Q: The target is a bacterial carbonic anhydrase: MFDDLMDGNARYAESFDLADMPGQAARGVGIVCCMDSRLDPPAIFDLKVGDAKVLRTPGGRLTPDAHIGLIVGSHVLGIDRIVMLAHTKCAMASGDDTSVIEKVRQTDGTDLSGMRIGSTPDQMAGLRHDVATLRRDPLVAADVCGMVYDVTTGQVERVC

The starting minibinder is: GYDFDLDNILDAYMYVFLKVFVTEARENPGQLDALYDEFLDRFYSDAQVHEGRFGRRAVRRSYRRFRRELRREYNRVRRERRQ

Co-folded model of the target and the binder:
Amino acid sequence: MFDDLMDGNARYAESFDLADMPGQAARGVGIVCCMDSRLDPPAIFDLKVGDAKVLRTPGGRLTPDAHIGLIVGSHVLGIDRIVMLAHTKCAMASGDDTSVIEKVRQTDGTDLSGMRIGSTPDQMAGLRHDVATLRRDPLVAADVCGMVYDVTTGQVERVC
Amino acid sequence: GYDFDLDNILDAYMYVFLKVFVTEARENPGQLDALYDEFLDRFYSDAQVHEGRFGRRAVRRSYRRFRRELRREYNRVRRERRQ
């Protein structure tokens, strides 16, 4: 049932005043981050509606769809700078792959005990790799950096 | 210039590819043939990402348009170099 979403939209529309907002990113920012519900990228950077383009991907990784979107965005949607935004999870950010391995095993019996699941070190390697991919791509017309958002403090650290 | 319908994401992508190709080819004239091959291959590979959204027919149509337009730009840049 989706009635609660329709009710929320009715309240949102009562004070809506953004009808003339252009589709360009007013602050020239494109942000790629994880779909984790704890992340609100505009709020994290004190940005308003219309300031940035935000793409959400599994794990905040540079998926093929995100890559194409950033290429187009940097040429026709006003993106001059791209932030690849990783984030911590309390258990996984502390390097606790053991709890993830056990949860998967309990869920369907799959044994991942020989794998690095991508706690903090794999996130950093993925982040650095994705930033490098964008930086060397001649189709990307924007500056690129990588940042990490700490879900326990709300702070961001630039890492590349 | 290019006469593309930019309401279509495949057309927007084609526009960007052609724009960047011409810029790179003029700035790096000794690399014209390599750039041509690289841009053609990459457009084909990237366009297939959208087959699930737009269907194979639309993606193939976009690729054929791109190949035609890229060849025109290649030939134009090549003629400019000989002058």

A: All structures and effects on binding here are computed predictions, presumably reasonable but not measured.

Q: The first step is Ala12Ile. In the binder's first helix, Ala12 rests against the target's Val72. What happens?

A: The mutation is predicted to impair binding greatly, and the binder no longer has a reliable pose on the target. Isoleucine suits valine chemically, but it is much bulkier than alanine and probably cannot fit where the helix comes this close.

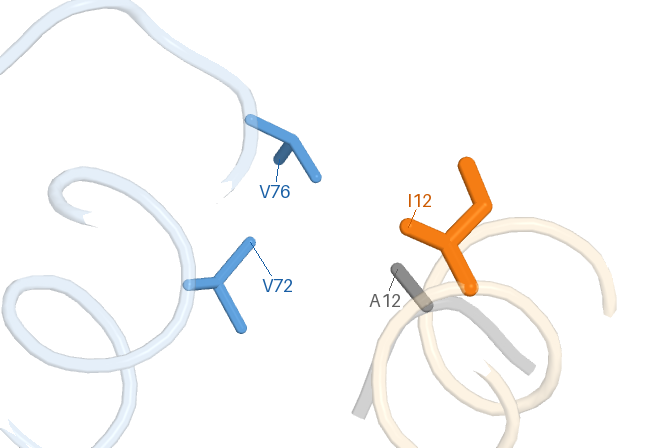
Ala12Ile laid onto the earlier pose near target Val72 and Val76, with the old side chain gray, the new one orange and target residues blue. These views use one predicted model apiece and draw its polar contacts as dashes; the discussion ignores those that don't recur across predictions.

Q: Binder Tyr13, next along that helix, lies against target Ile68, Ile71 and Val72. How does Tyr13Trp fare?

A: A large loss of binding is predicted, with no trustworthy placement from which to read new contacts. Those three residues form a hydrophobic patch on a target helix, and tryptophan's double ring may be the wrong shape for it.

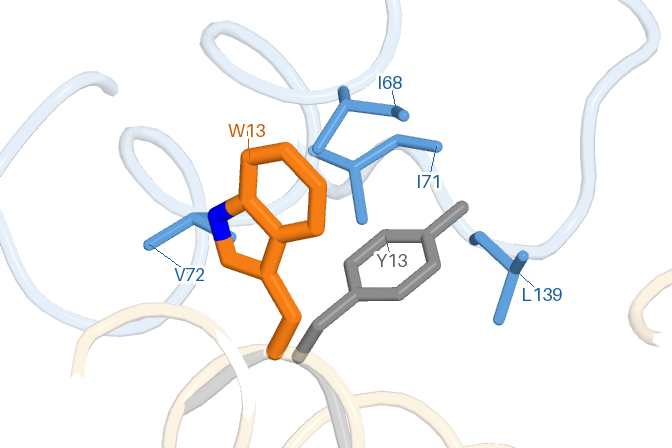
Tyr13Trp overlaid on the earlier pose, with target Ile68, Ile71, Val72 and Leu139.

Q: In the binder's second helix, Arg42 forms a salt bridge with target Asp137 and leans on Leu139. What about Arg42Lys?

A: It is predicted to impair binding, and the pose becomes uncertain. Lysine keeps the positive charge, so charge alone seems insufficient. Arginine's longer reach and flat, hydrogen-bonding guanidinium group may both matter at this target loop.

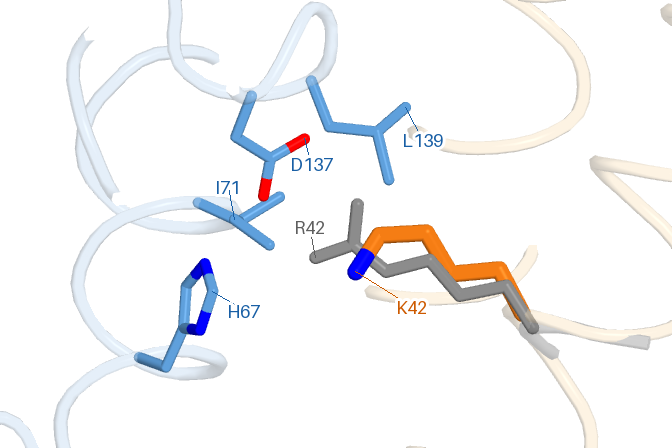
Arg42Lys beside target His67, Ile71, Asp137 and Leu139.

Q: Asp46, also in the binder's second helix, only grazes target Ile68. What does Asp46Tyr do?

A: Predicted binding is impaired, and no dependable arrangement of the complex emerges. An aromatic ring could in principle cover more of the isoleucine, but there may be too little room for one here.

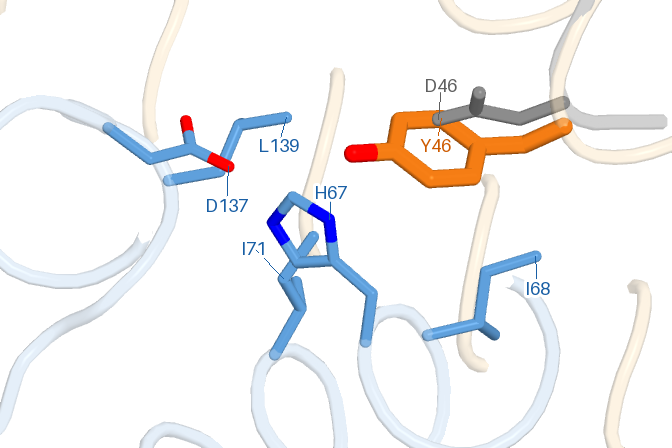
Asp46Tyr with target His67, Ile68, Ile71, Asp137 and Leu139.

Q: Arg42Asn puts a neutral polar residue where the binder meets target Asp137 and Leu139. What is the result?

A: This step is predicted to impair binding, leaving the binder's position in doubt. Asparagine can form hydrogen bonds, but it cannot supply a salt bridge and is probably too short to reach arginine's partners.

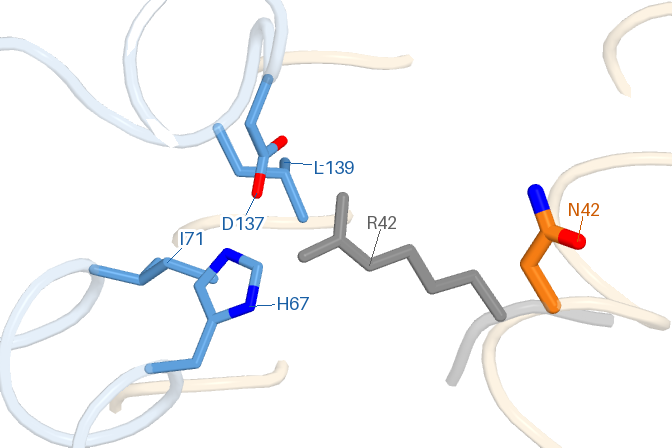
Arg42Asn near target His67, Ile71, Asp137 and Leu139.

Q: Back at binder Ala12, which touches target Val72, how does Ala12Arg turn out?

A: It is predicted to impair binding severely, and its contacts cannot be assigned. Both a hydrophobic replacement and a charged one fare badly, which suggests that their shared bulk is the problem.

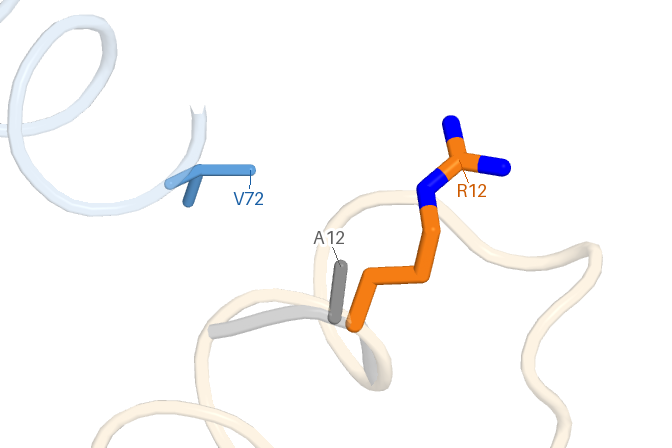
Ala12Arg placed on the earlier pose beside target Val72.

Q: Tyr13Phe removes just the hydroxyl from the binder ring that covers target Ile68, Ile71 and Val72. Does that matter?

A: Yes, the prediction is a large impairment of binding, without a credible pose. The hydroxyl may help orient the ring or suit a partly exposed edge, but tyrosine shows no hydrogen bond to the target, so the contacts do not explain the loss.

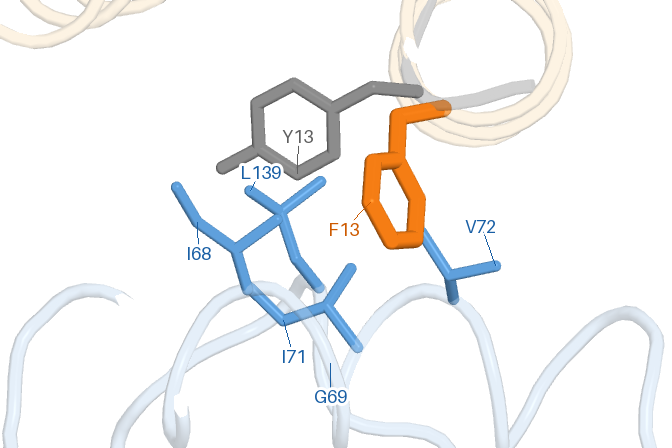
Tyr13Phe superimposed on the earlier pose, with target Ile68, Gly69, Ile71, Val72 and Leu139.

Q: Glu24, in the binder's first helix, has no consistent contact with the target. What comes of Glu24Asp?

A: Predicted binding is essentially unchanged, and the mutation is not kept. Aspartate also finds no lasting partner. Shortening the side chain while preserving its charge presumably changes little that the target encounters.

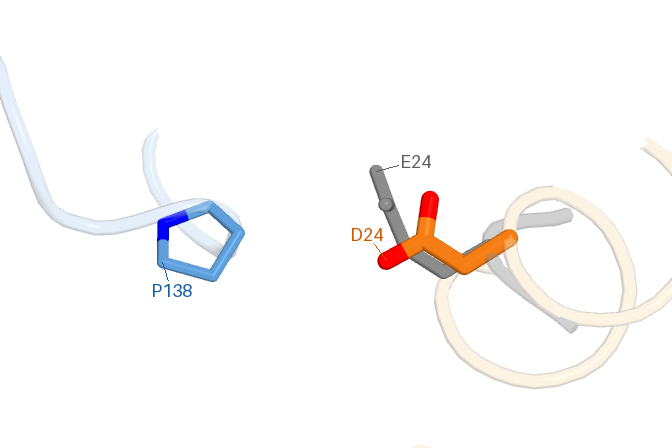
Glu24Asp near target Pro138.

Q: What if Arg42Leu puts a hydrophobic side chain at the binder's contact with target Asp137 and Leu139?

A: That is predicted to impair binding greatly, more than lysine or asparagine does, and no convincing pose remains. Leucine might suit Leu139, but it offers the charged Asp137 no polar partner, a plausible reason for the heavier cost.

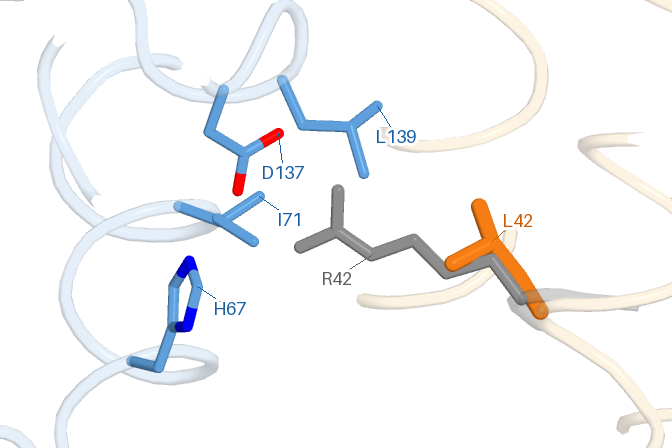
Arg42Leu laid onto the earlier pose, with target His67, Ile71, Asp137 and Leu139.

Q: Glu24Tyr returns to the binder glutamate that lacks a regular target partner. How does a ring do there?

A: Binding is predicted to be impaired, and the placement turns unreliable. The contacts offer no clear explanation. Since aspartate is tolerated, either the added bulk or the loss of negative charge could be responsible.

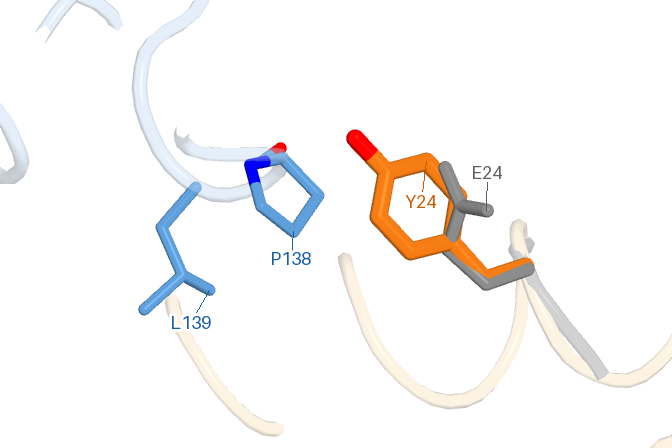
Glu24Tyr overlaid on the earlier pose near target Pro138 and Leu139.

Q: And Tyr13His, which sets a smaller, more polar binder ring against target Ile68, Ile71 and Val72?

A: It is predicted to impair binding sharply, with no well-defined complex. Histidine probably covers the hydrophobic patch poorly. With tryptophan and phenylalanine also disfavored, the position appears to need tyrosine's particular combination of shape and hydroxyl. The starting sequence remains the best design so far.

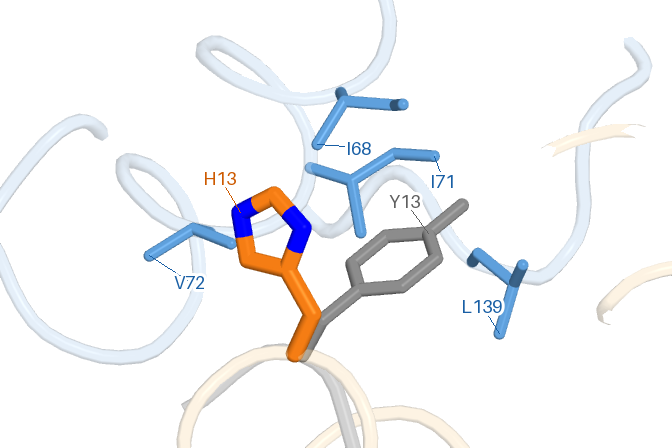
Tyr13His placed on the earlier pose, with target Ile68, Ile71, Val72 and Leu139.

Q: His50, in the binder's second helix, sits against target Ile68. What does His50Leu bring?

A: It is predicted to improve binding greatly, and this becomes the best design so far. Leu50 still touches Ile68, while in the other binder helix Lys19 gains a hydrogen bond to target His75. A nonpolar leucine likely matches the isoleucine better than a polar imidazole does. The distant hydrogen bond suggests that the whole binder settles more snugly as a result.

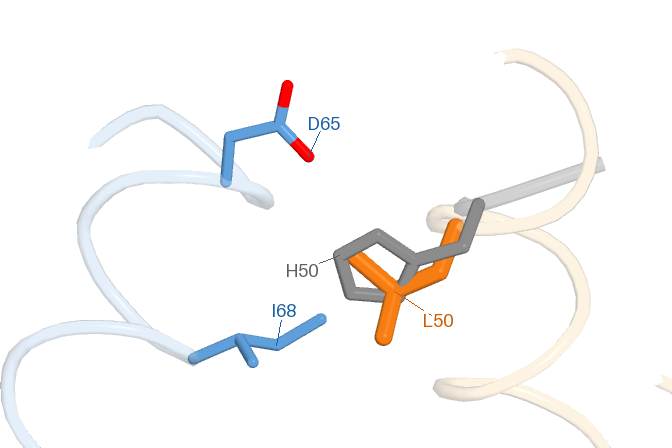
His50Leu beside target Asp65 and Ile68.

Q: With Leu50 carried forward, the next step is Leu6Ile. Leu6, in the binder's first helix, makes no persistent target contact. What changes?

A: Predicted binding stays about level with the best design so far, so Leu6 is retained. Ile6 does touch target Val76, but that hydrophobic contact apparently adds too little to matter. A new contact need not mean a better design.

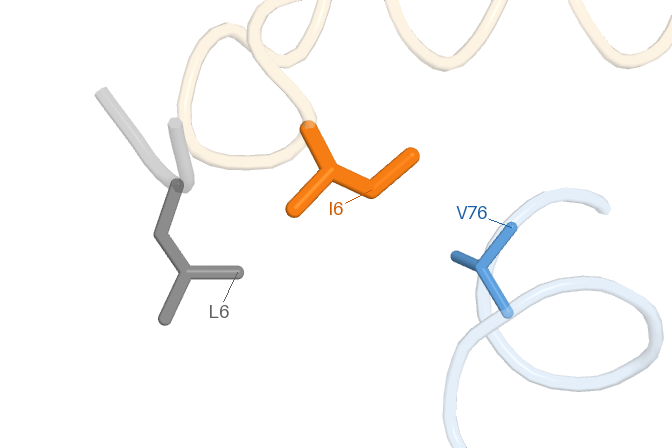
Leu6Ile near target Val76, with the old binder laid onto the new pose.

Q: Thr23, further along that binder helix, also has no steady partner on the target. How does Thr23Arg fare?

A: This mutation is predicted to improve binding, and it joins Leu50 in the best design so far. Arg23 forms a hydrogen bond to the backbone of target Pro138, and binder Glu24 now rests against the same proline. Arginine probably spans a gap that threonine cannot, reaching a backbone carbonyl and helping to hold the helix against the loop.

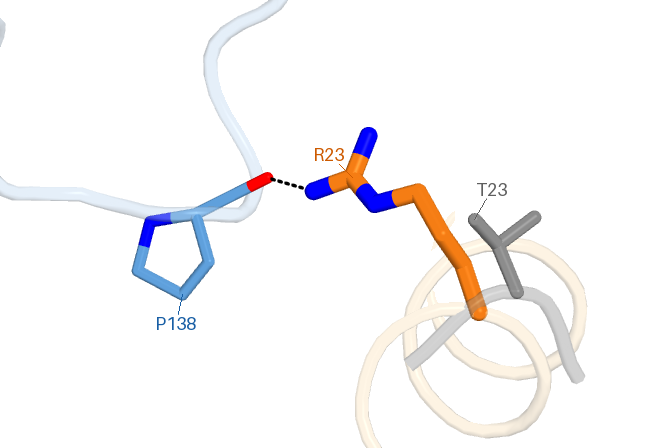
Thr23Arg beside target Pro138.

Q: In this design, binder Arg42 hydrogen-bonds to target His67, besides pairing with Asp137 and touching Leu139. What does Arg42Leu do in that setting?

A: Once again it is predicted to impair binding heavily, and the pose is no longer trustworthy. Leucine can make neither polar interaction, and the gains elsewhere do not appear to compensate.

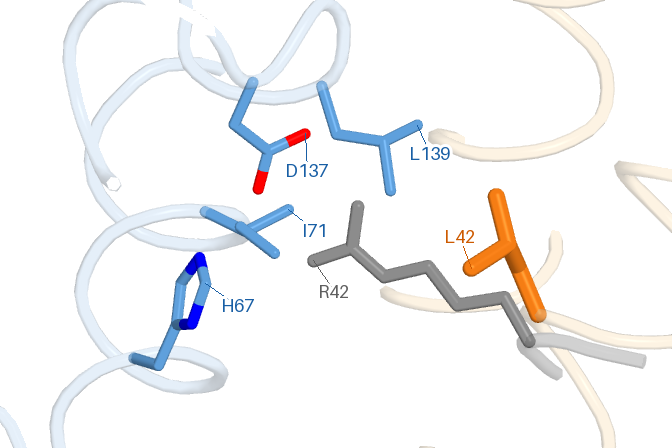
Arg42Leu with target His67, Ile71, Asp137 and Leu139.

Q: Arg42Met offers those same target residues, His67, Asp137 and Leu139, a long, flexible side chain. What is the outcome?

A: A severe impairment of binding is predicted, with the binder's placement unresolved. Methionine resembles arginine's nonpolar stem but lacks its charged tip, so packing against Leu139 is probably not enough.

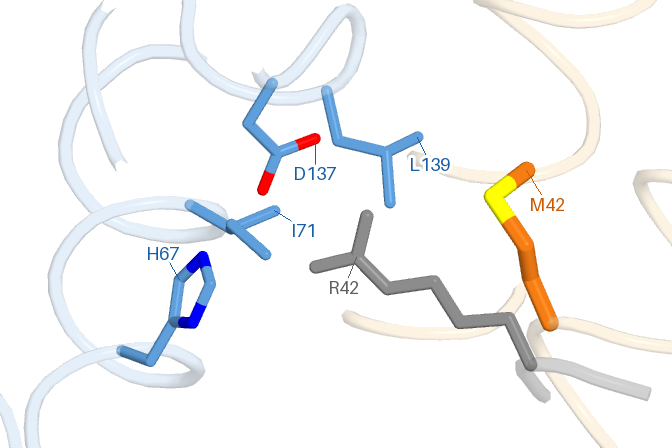
Arg42Met near target His67, Ile71, Asp137 and Leu139.

Q: Val16, in the binder's first helix, touches target His75. What follows from Val16Ile?

A: Binding is predicted to improve, so Ile16 is kept alongside Arg23 and Leu50. It preserves the His75 contact and also reaches target Ile71 and Val72. The extra carbon likely fills space over the hydrophobic patch while retaining valine's branched shape.

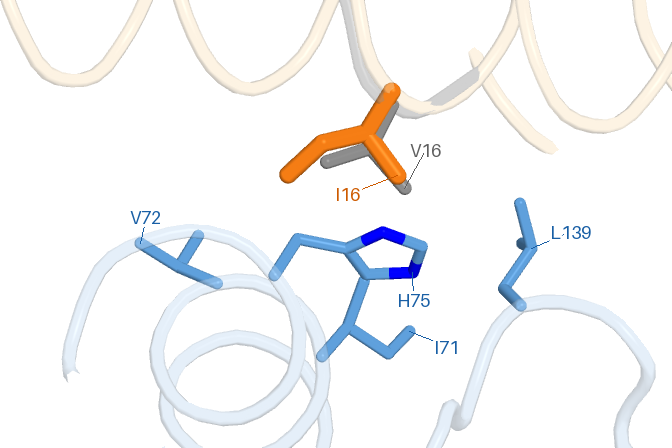
Val16Ile among target Ile71, Val72, His75 and Leu139.

Q: Binder Arg42 still engages target His67, Asp137 and Leu139. How does Arg42Tyr compare with the best design so far?

A: It is predicted to impair binding greatly, and no reliable contacts can be described. Tyrosine has a flat surface and can donate a hydrogen bond, but it is neutral and more rigid, so it probably cannot serve His67 and Asp137 as arginine does.

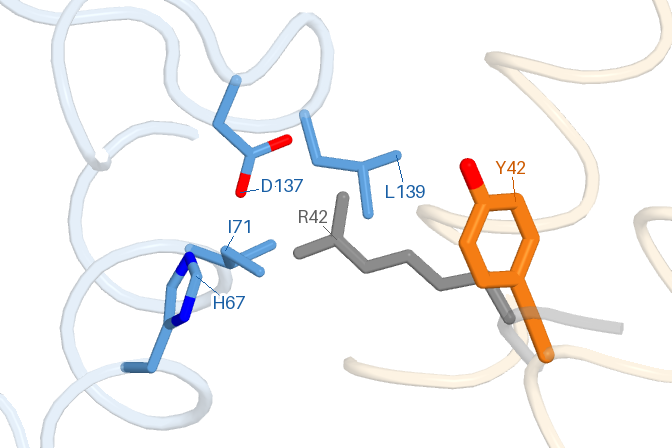
Arg42Tyr beside target His67, Ile71, Asp137 and Leu139.

Q: Which design comes out best overall?

A: The one carrying Val16Ile, Thr23Arg and His50Leu. It is predicted to bind far better than the start, with a confidently modelled interface. Its sequence is: GYDFDLDNILDAYMYIFLKVFVREARENPGQLDALYDEFLDRFYSDAQVLEGRFGRRAVRRSYRRFRRELRREYNRVRRERRQ

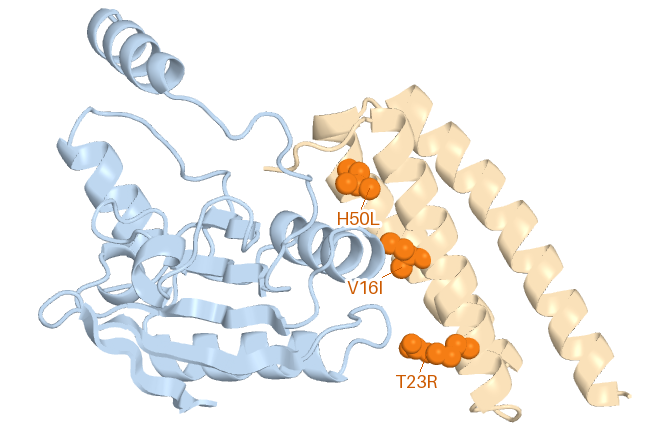
The whole final complex, with the target pale blue, the binder pale orange and the side chains that differ from the start as orange spheres.

Q: What does this target want from a binder?

A: The predictions favor closely fitted hydrophobic side chains along the target helix bearing Ile68, Ile71 and Val72. Binder Tyr13 covers all three, Ile16 extends that cover to target His75, and Leu50 meets Ile68. Binder Asp46 and Val49 also lie against Ile68, with Val49 reaching target Pro64 and Asp65, while binder Lys19 hydrogen-bonds to His75.

At the target loop from Asp137 to Leu139, they favor long polar side chains supported by packing. Binder Arg42 links Asp137 with His67 on the target helix, and Arg23 reaches the backbone of Pro138. Binder Phe17, Val20 and Glu24 together cover Pro138 and Leu139.

The predictions argue against replacing binder Tyr13 or Arg42, even with close relatives, against bulky residues at position 12, and against tyrosine at 24 or 46. Most of those variants lack a reliable pose, so the preferences are clearer than their structural causes.